Student: How does a nanobody grip a site where aromatic side chains and a methionine lie among charged groups? The target is a DUF4911 domain-containing protein.

Target sequence: MKDKPQTIKATIASGFLDQYIEMLVPALKRKFDVKPGIEGSIFMESGGTDEMLIRFLSNDETAQDIFDFINSKWQFESEPQLIS

Starting nanobody: EVQLLESGGGEVQPGGSLRLSCAASGFTGDIIAMSWYRQAPGKQREWVSVIKKSGETQYAESVKGRFTISRDNAKNTLYLQMSSLRAEDTAVYYCAKLTSPSEDGAGLYWGQGTLVTVKP

Folding the sequences together gives this model.
């Protein structure tokens, strides 16, 4: 399986976005040997939630493993979504 | 059991001051950050302020210069000093805590809230 661009969309409580990124990037590098993109989409809009886009290169099996890890270990305002 | 308990809310005149407290108990793992949020009736929850593990603070533009977030690590307590209060500050105020129980995860915890009413 070839690596391709993968995206996970997550909704988090506003004000914590930097902390989620600072914790998540090293965790993904450590557990899955991926280099997540720092260019996640950040919307500091009202409503108390922000969208976080987690982008990396992997095959689909690894992307599903990453999604399962994130969804099981990390709390979000709504269930995250794996988007290719 | 993990708990966050807010206190210090009440009624105040415009221009007045209040100090909110958030007592934390039952937590394990590293503290990453703590924040205050507020929600007025019928409105969406709004972020107010964050204090990071490092001590760095950030504020929503609507409260900058009027509110000060701080913490007392010995008492496991987060504070929000509010001054120059306005009617639009009327809301239920919530504290939140982001922790890392392990290198591979993050826990987000919320208090039940304390009501601040600024009389018109």
């Amino acid at each position: 399986m070839k690596d391709k661009p993968q995206t996970i969309k997550a909704t988090i409580a506003s004000g914590f976005l930097d902390q989620y990124i600072e914790m998540l990037v090293p965790a993904l590098k450590r557990k899955f040997d991926v280099k997540p993109g720092i260019e996640g989409s950040i919307f500091m809009e009202s409503g108390g939630t922000d969208e976080m886009l987690i982008r990396f290169l992997s095959n689909d099996e690894t992307a599903q493993d990453i999604f399962d890890f994130i969804n099981s270990k990390w709390q979000f305002e709504s269930e995250p979504q794996l988007i290719s | 059991e993990v708990q966050l308990l807010e206190s210090g809310g009440g009624e105040v005149q415009p221009g007045g001051s209040l100090r909110l407290s958030c007592a934390a108990s039952g937590f394990t793992g590293d503290i990453i950050a703590m924040s205050w949020y507020r929600q007025a009736p019928g409105k969406q929850r709004e972020w107010v302020s964050v204090i990071k593990k490092s001590g760095e603070t950030q504020y929503a533009e609507s409260v900058k210069g009027r509110f000060t977030i701080s913490r007392d690590n010995a008492k496991n307590t987060l504070y929000l000093q509010m001054s120059s209060l306005r009617a639009e500050d009327t809301a239920v105020y919530y504290c939140a805590k982001l922790t890392s129980p392990s290198e591979d995860g993050a826990g987000l915890y919320w208090g039940q809230g304390t009501l601040v009413t600024v009389k018109p």

Tutor: It has to cover greasy surface without stranding charges away from water. Every structure and outcome here is computed rather than measured. Numbering runs sequentially along each chain, not by an antibody scheme.

Student: Does I32W/A106L bind better or worse than the starting design?

Tutor: Better, by prediction, so it becomes the running best. In CDR3, Leu106 keeps alanine's contacts with target Met23 and Trp74 and also reaches Tyr20, probably filling hydrophobic space. In CDR1, Trp32 keeps target Met23 but loses Gln19.

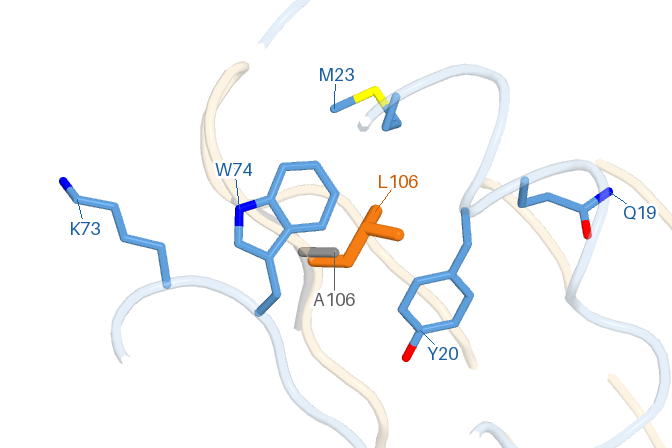
A106L beside target Tyr20, Met23 and Trp74, with the old side chain gray, the new one orange and target residues blue. In every panel, a dashed line is a polar contact in that particular model; the description keeps to bonds found in a majority of the models.

Student: What would you expect from M34Y/E103M/L108F?

Tutor: Expect far weaker binding. Binder Met34 grazes target Phe16, Glu103 meets target Arg30, and Leu108 rests against target Ala13 and Phe16. Bulkier rings might crowd Phe16, but the mutant cannot be placed reliably.

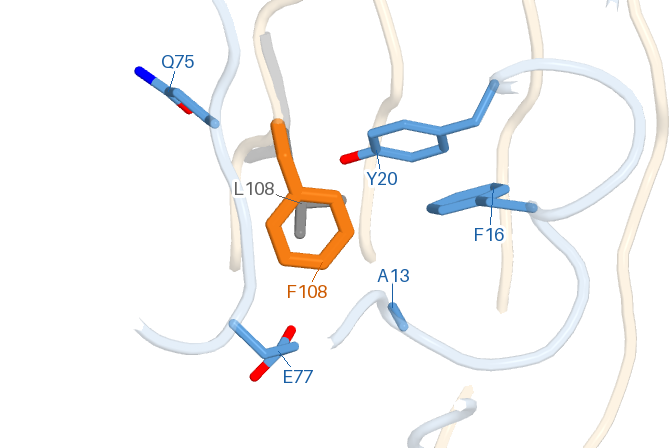
L108F near target Ala13, Phe16 and Gln75.

Student: Does W32L/E103P/L108P retain less affinity than the running best?

Tutor: Yes, it is predicted to retain less. Its position is uncertain, but proline lacks an amide hydrogen, so it might break Leu108's backbone hydrogen bond to target Gln75.

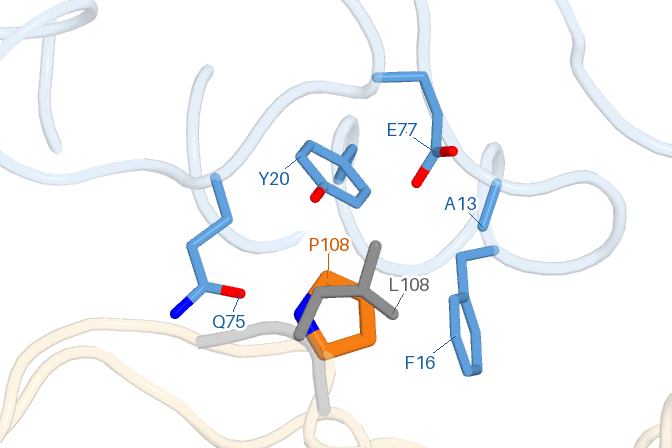
L108P near target Ala13, Phe16 and Gln75.

Student: What happens to binding with S102N/D104K/L108V?

Tutor: Predicted binding decreases, and no dependable complex emerges. Binder Asp104 forms salt bridges with target Arg30 and Lys31, which would plausibly repel a lysine.

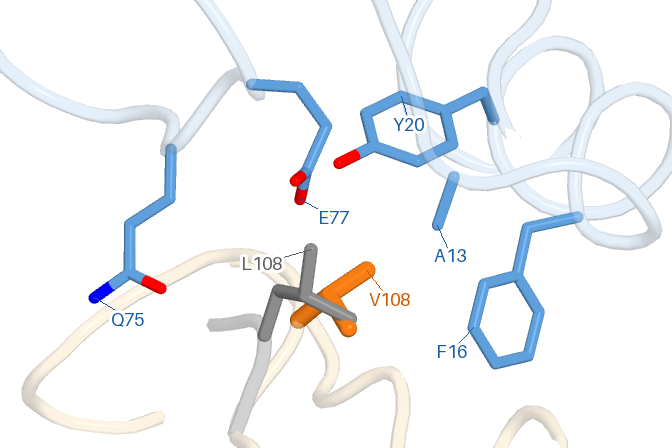
L108V near target Ala13, Phe16 and Gln75.

Student: Is G107K/L108V better or worse than the running best?

Tutor: Better; modelled binding improves, and both mutations carry forward. Val108 loses target Ala13 but keeps Phe16 and the backbone bond to Gln75. Binder Lys107, like the glycine, only brushes that glutamine. These contacts don't explain the gain.

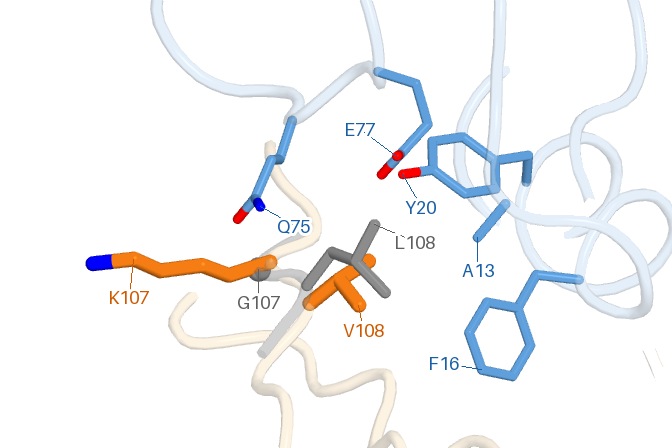
G107K/L108V beside target Phe16, Gln75 and Glu77.

Student: What should I expect if S35N/S100I is applied?

Tutor: Much weaker binding is expected. Asn35, like serine, touches target Phe16, and Ile100 settles against target Met23. However, binder Val50 loses Phe16, and binder Glu103 loses its salt bridge to target Arg30. Asparagine may be too large beside the ring.

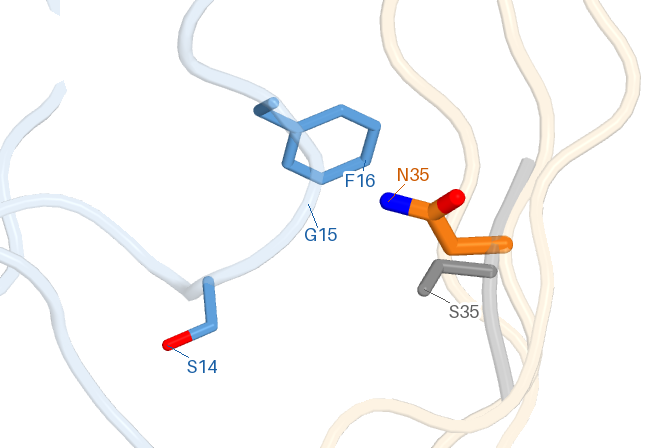
S35N beside target Ser14, Gly15 and Phe16.

Student: Does L98V/D104L hold less affinity than the running best?

Tutor: Yes, far less, as computed. The shorter Val98 no longer reaches target Tyr20. Leu104 touches target Ala27 and Phe69 but forfeits the salt bridges to Arg30 and Lys31. Either loss could be responsible.

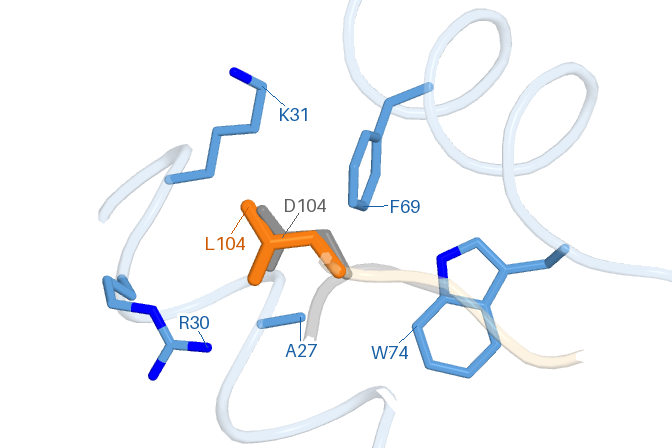
D104L among target Ala27, Arg30, Lys31 and Phe69.

Student: Suppose I introduce W32L/P101L/E103P. What happens?

Tutor: Predicted binding increases, making this the running best. Leu32 regains target Gln19 while keeping Met23, and Leu101 makes no lasting contact. Pro103 gives up the salt bridge to target Arg30 but keeps the backbone bond, perhaps stiffening the loop. W32L and E103P also appear in the weaker design with L108P, which casts suspicion on Pro108.

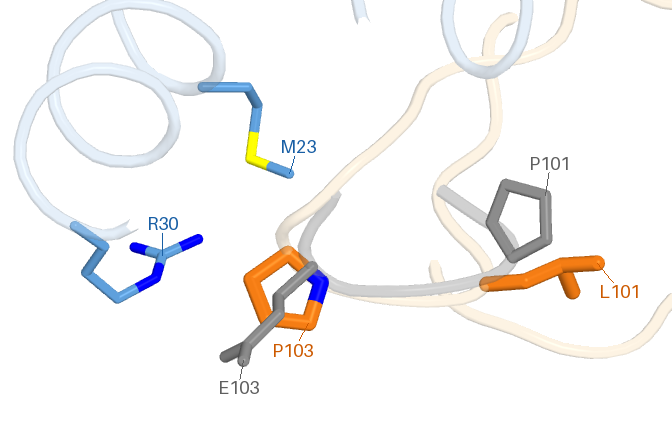
P101L/E103P with target Met23 and Arg30.

Student: Would L98F/D104N bind better or worse?

Tutor: Far worse, the prediction says, with no trustworthy arrangement to inspect. Phenylalanine may overfill Leu98's space against target Phe16, Gln19 and Tyr20, and asparagine lacks the charge that pairs Asp104 with target Arg30 and Lys31.

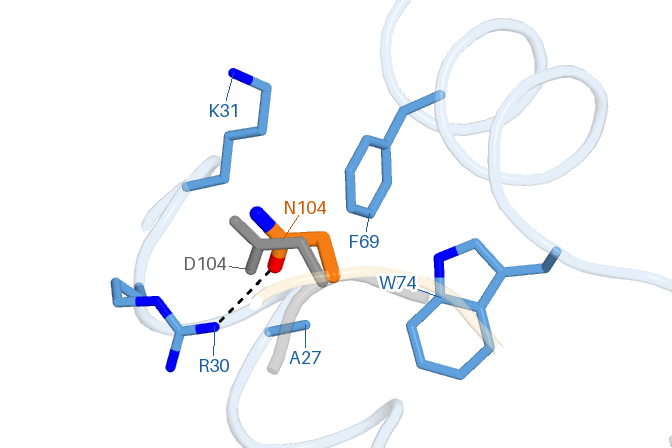
D104N near target Arg30, Lys31 and Trp74.

Student: What would you expect of L98D/P103G/G105A?

Tutor: Expect much weaker binding. The binder's placement is unclear, but burying aspartate against target Phe16 and Tyr20, where Leu98 sits, should be costly, and Gly103 may loosen the loop.

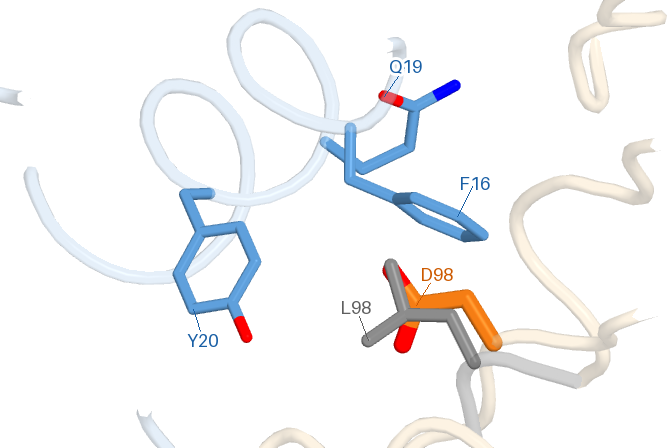
L98D beside target Phe16, Gln19 and Tyr20.

Student: Does T99V/G105Q retain less affinity?

Tutor: No, it is predicted to hold more, and becomes the running best. Gln105 lies against target Lys73, which glycine only skims, while Val99, like threonine, has no persistent contact. The added surface may help, although binder Asp104 fits less closely against target Lys31, keeping the salt bridge.

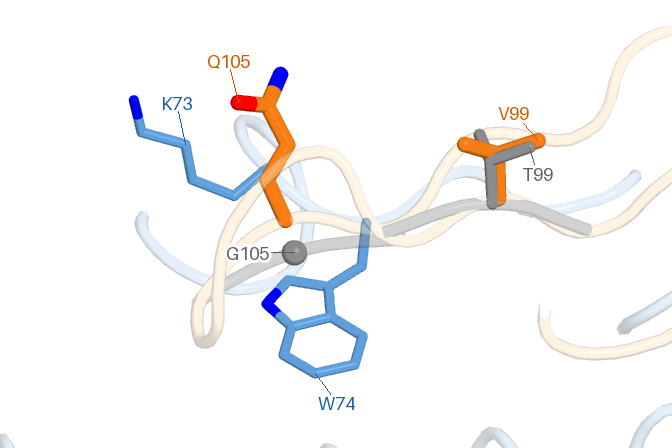
T99V/G105Q with target Lys73 and Trp74.

Student: What happens if I introduce S35N/L98G?

Tutor: Computed binding falls sharply. Gly98 loses target Gln19 and Tyr20 and scarcely reaches Phe16, probably leaving a cavity. Asn35 adds target Gly15, but binder Val50 again loses its contact with target Phe16.

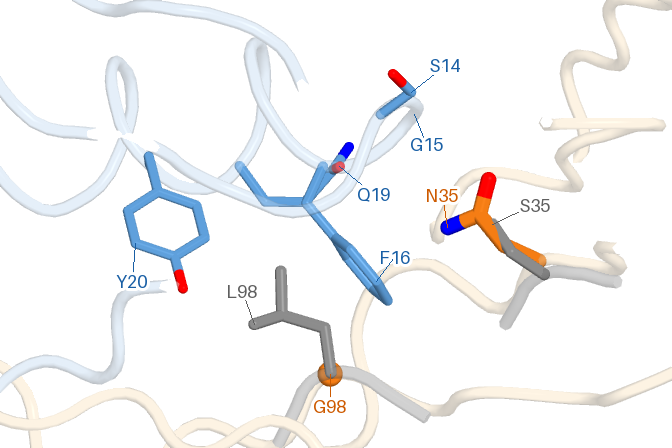
S35N/L98G around target Gly15, Phe16, Gln19 and Tyr20.

Student: Does L32I/P103E/L106A bind better or worse than the running best?

Tutor: Worse; modelled binding drops with these starting residues restored. Ile32 loses target Met23, and Ala106 loses target Tyr20. Glu103 recovers its salt bridge to target Arg30, which apparently cannot offset the lost hydrophobic contact.

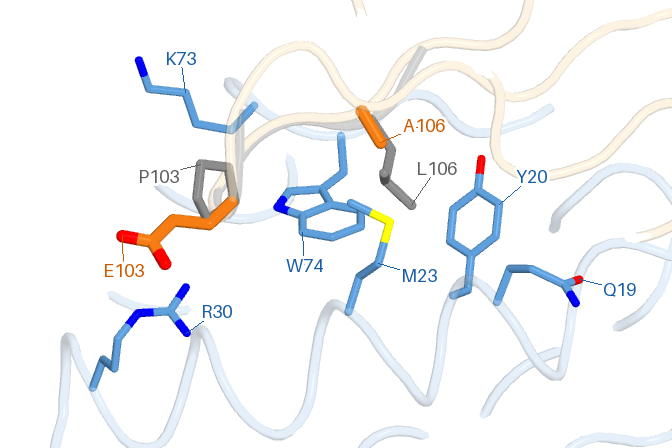
P103E/L106A with target Tyr20, Met23, Arg30 and Trp74.

Student: And your expectation for S102E/K107R?

Tutor: Expect weaker binding, likely. Glu102 loses serine's faint touch on target Met23, and Arg107 engages target Gln75 as little as lysine does. Binder Pro103 loses its backbone bond to target Arg30, suggesting a shifted loop.

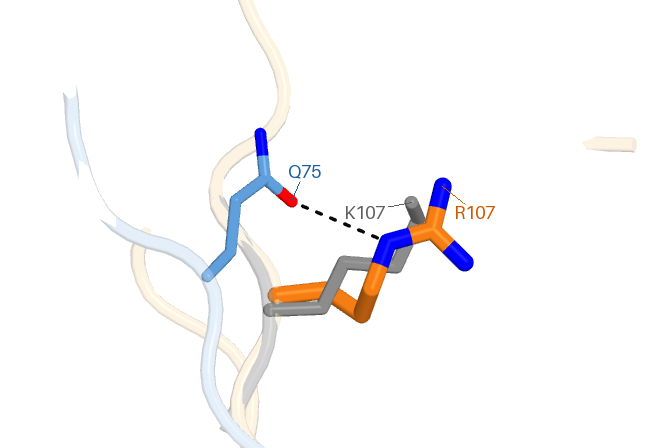
K107R beside target Gln75.

Student: Does Q105S/L106A keep less affinity than the running best?

Tutor: Yes, predicted affinity is lower. Ser105 still meets target Lys73, but Ala106 loses target Tyr20 and Met23 while its backbone bonds survive. That again suggests the leucine side chain matters.

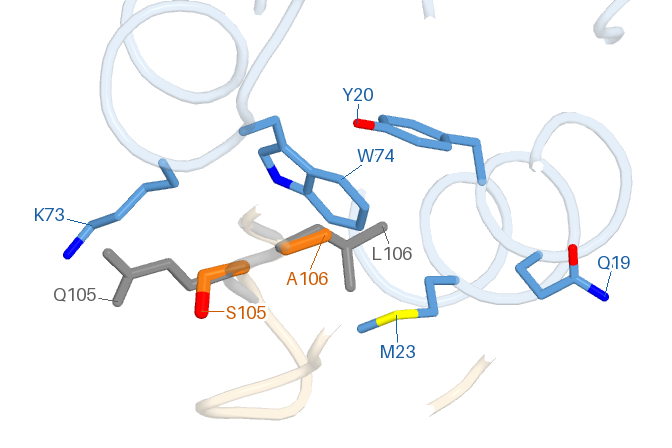
Q105S/L106A near target Tyr20, Met23, Lys73 and Trp74.

Student: What does L106Q/K107H do to binding?

Tutor: It decreases in the prediction. Gln106 keeps leucine's neighbours and adds a hydrogen bond to target Tyr20, while His107 gains one to target Gln75. The new bonds may not repay the cost of stripping water from an amide in a greasy spot.

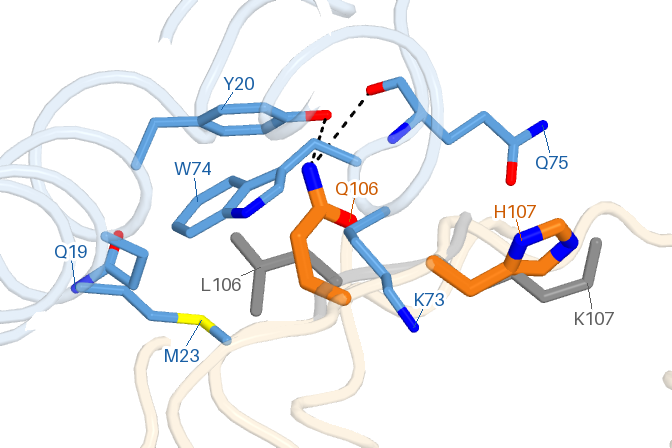
L106Q/K107H beside target Tyr20, Met23, Trp74 and Gln75.

Student: Is K52T/Q105H better or worse?

Tutor: Neither; predicted binding is about the same, so the running best stands. In CDR2, Thr52 loses lysine's salt bridge to target Asp18, while His105 maintains contact with target Lys73. That bridge may be dispensable, unless the mutations offset each other.

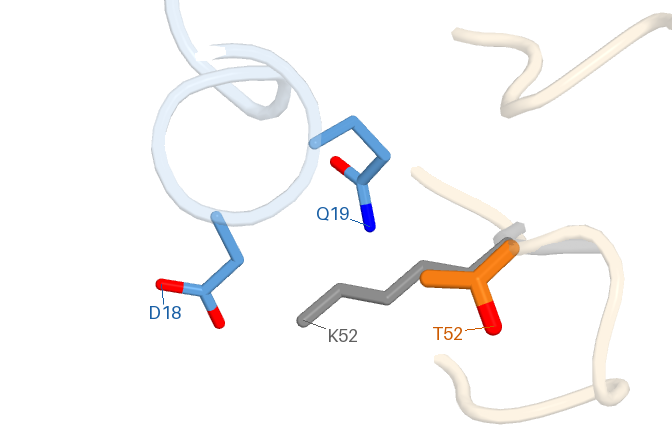
K52T beside target Asp18 and Gln19.

Student: Which design comes out best overall?

Tutor: The one carrying I32L/T99V/P101L/E103P/G105Q/A106L/G107K/L108V. It is predicted to bind far better than the start, with a confidently modelled interface.

Final sequence: EVQLLESGGGEVQPGGSLRLSCAASGFTGDILAMSWYRQAPGKQREWVSVIKKSGETQYAESVKGRFTISRDNAKNTLYLQMSSLRAEDTAVYYCAKLVSLSPDQLKVYWGQGTLVTVKP

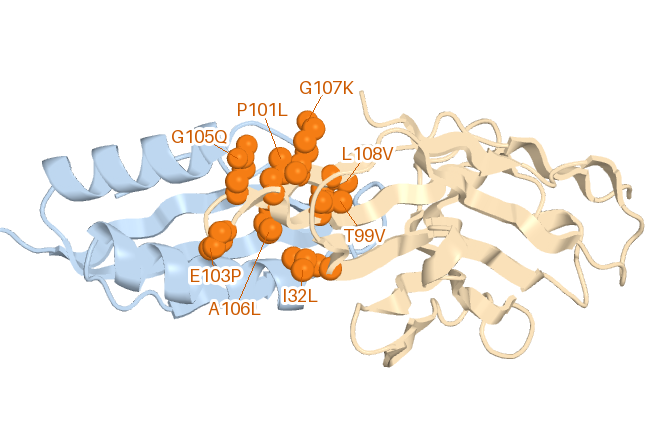
The final complex, with the target pale blue, the binder pale orange and side chains that differ from the start as orange spheres.

Student: So what does this target want from a binder?

Tutor: The predictions favor well-fitted aliphatic side chains on its hydrophobic patch: Leu98 against target Phe16 and Tyr20, Leu106 against target Tyr20, Met23 and Trp74, Val108 on target Phe16, and Leu32 on target Met23. They also favor Asp104 facing target Arg30 and Lys31, and a CDR3 backbone that hydrogen-bonds to target Arg30, Lys73, Trp74 and Gln75. Salt bridges from binder positions 52 and 103 look less important.

Because the mutations come in groups, each assignment is an inference. On that footing, avoid resizing or charging binder Leu98, removing the negative charge at 104, making 106 small or polar, or placing asparagine at 35 and proline or phenylalanine at 108.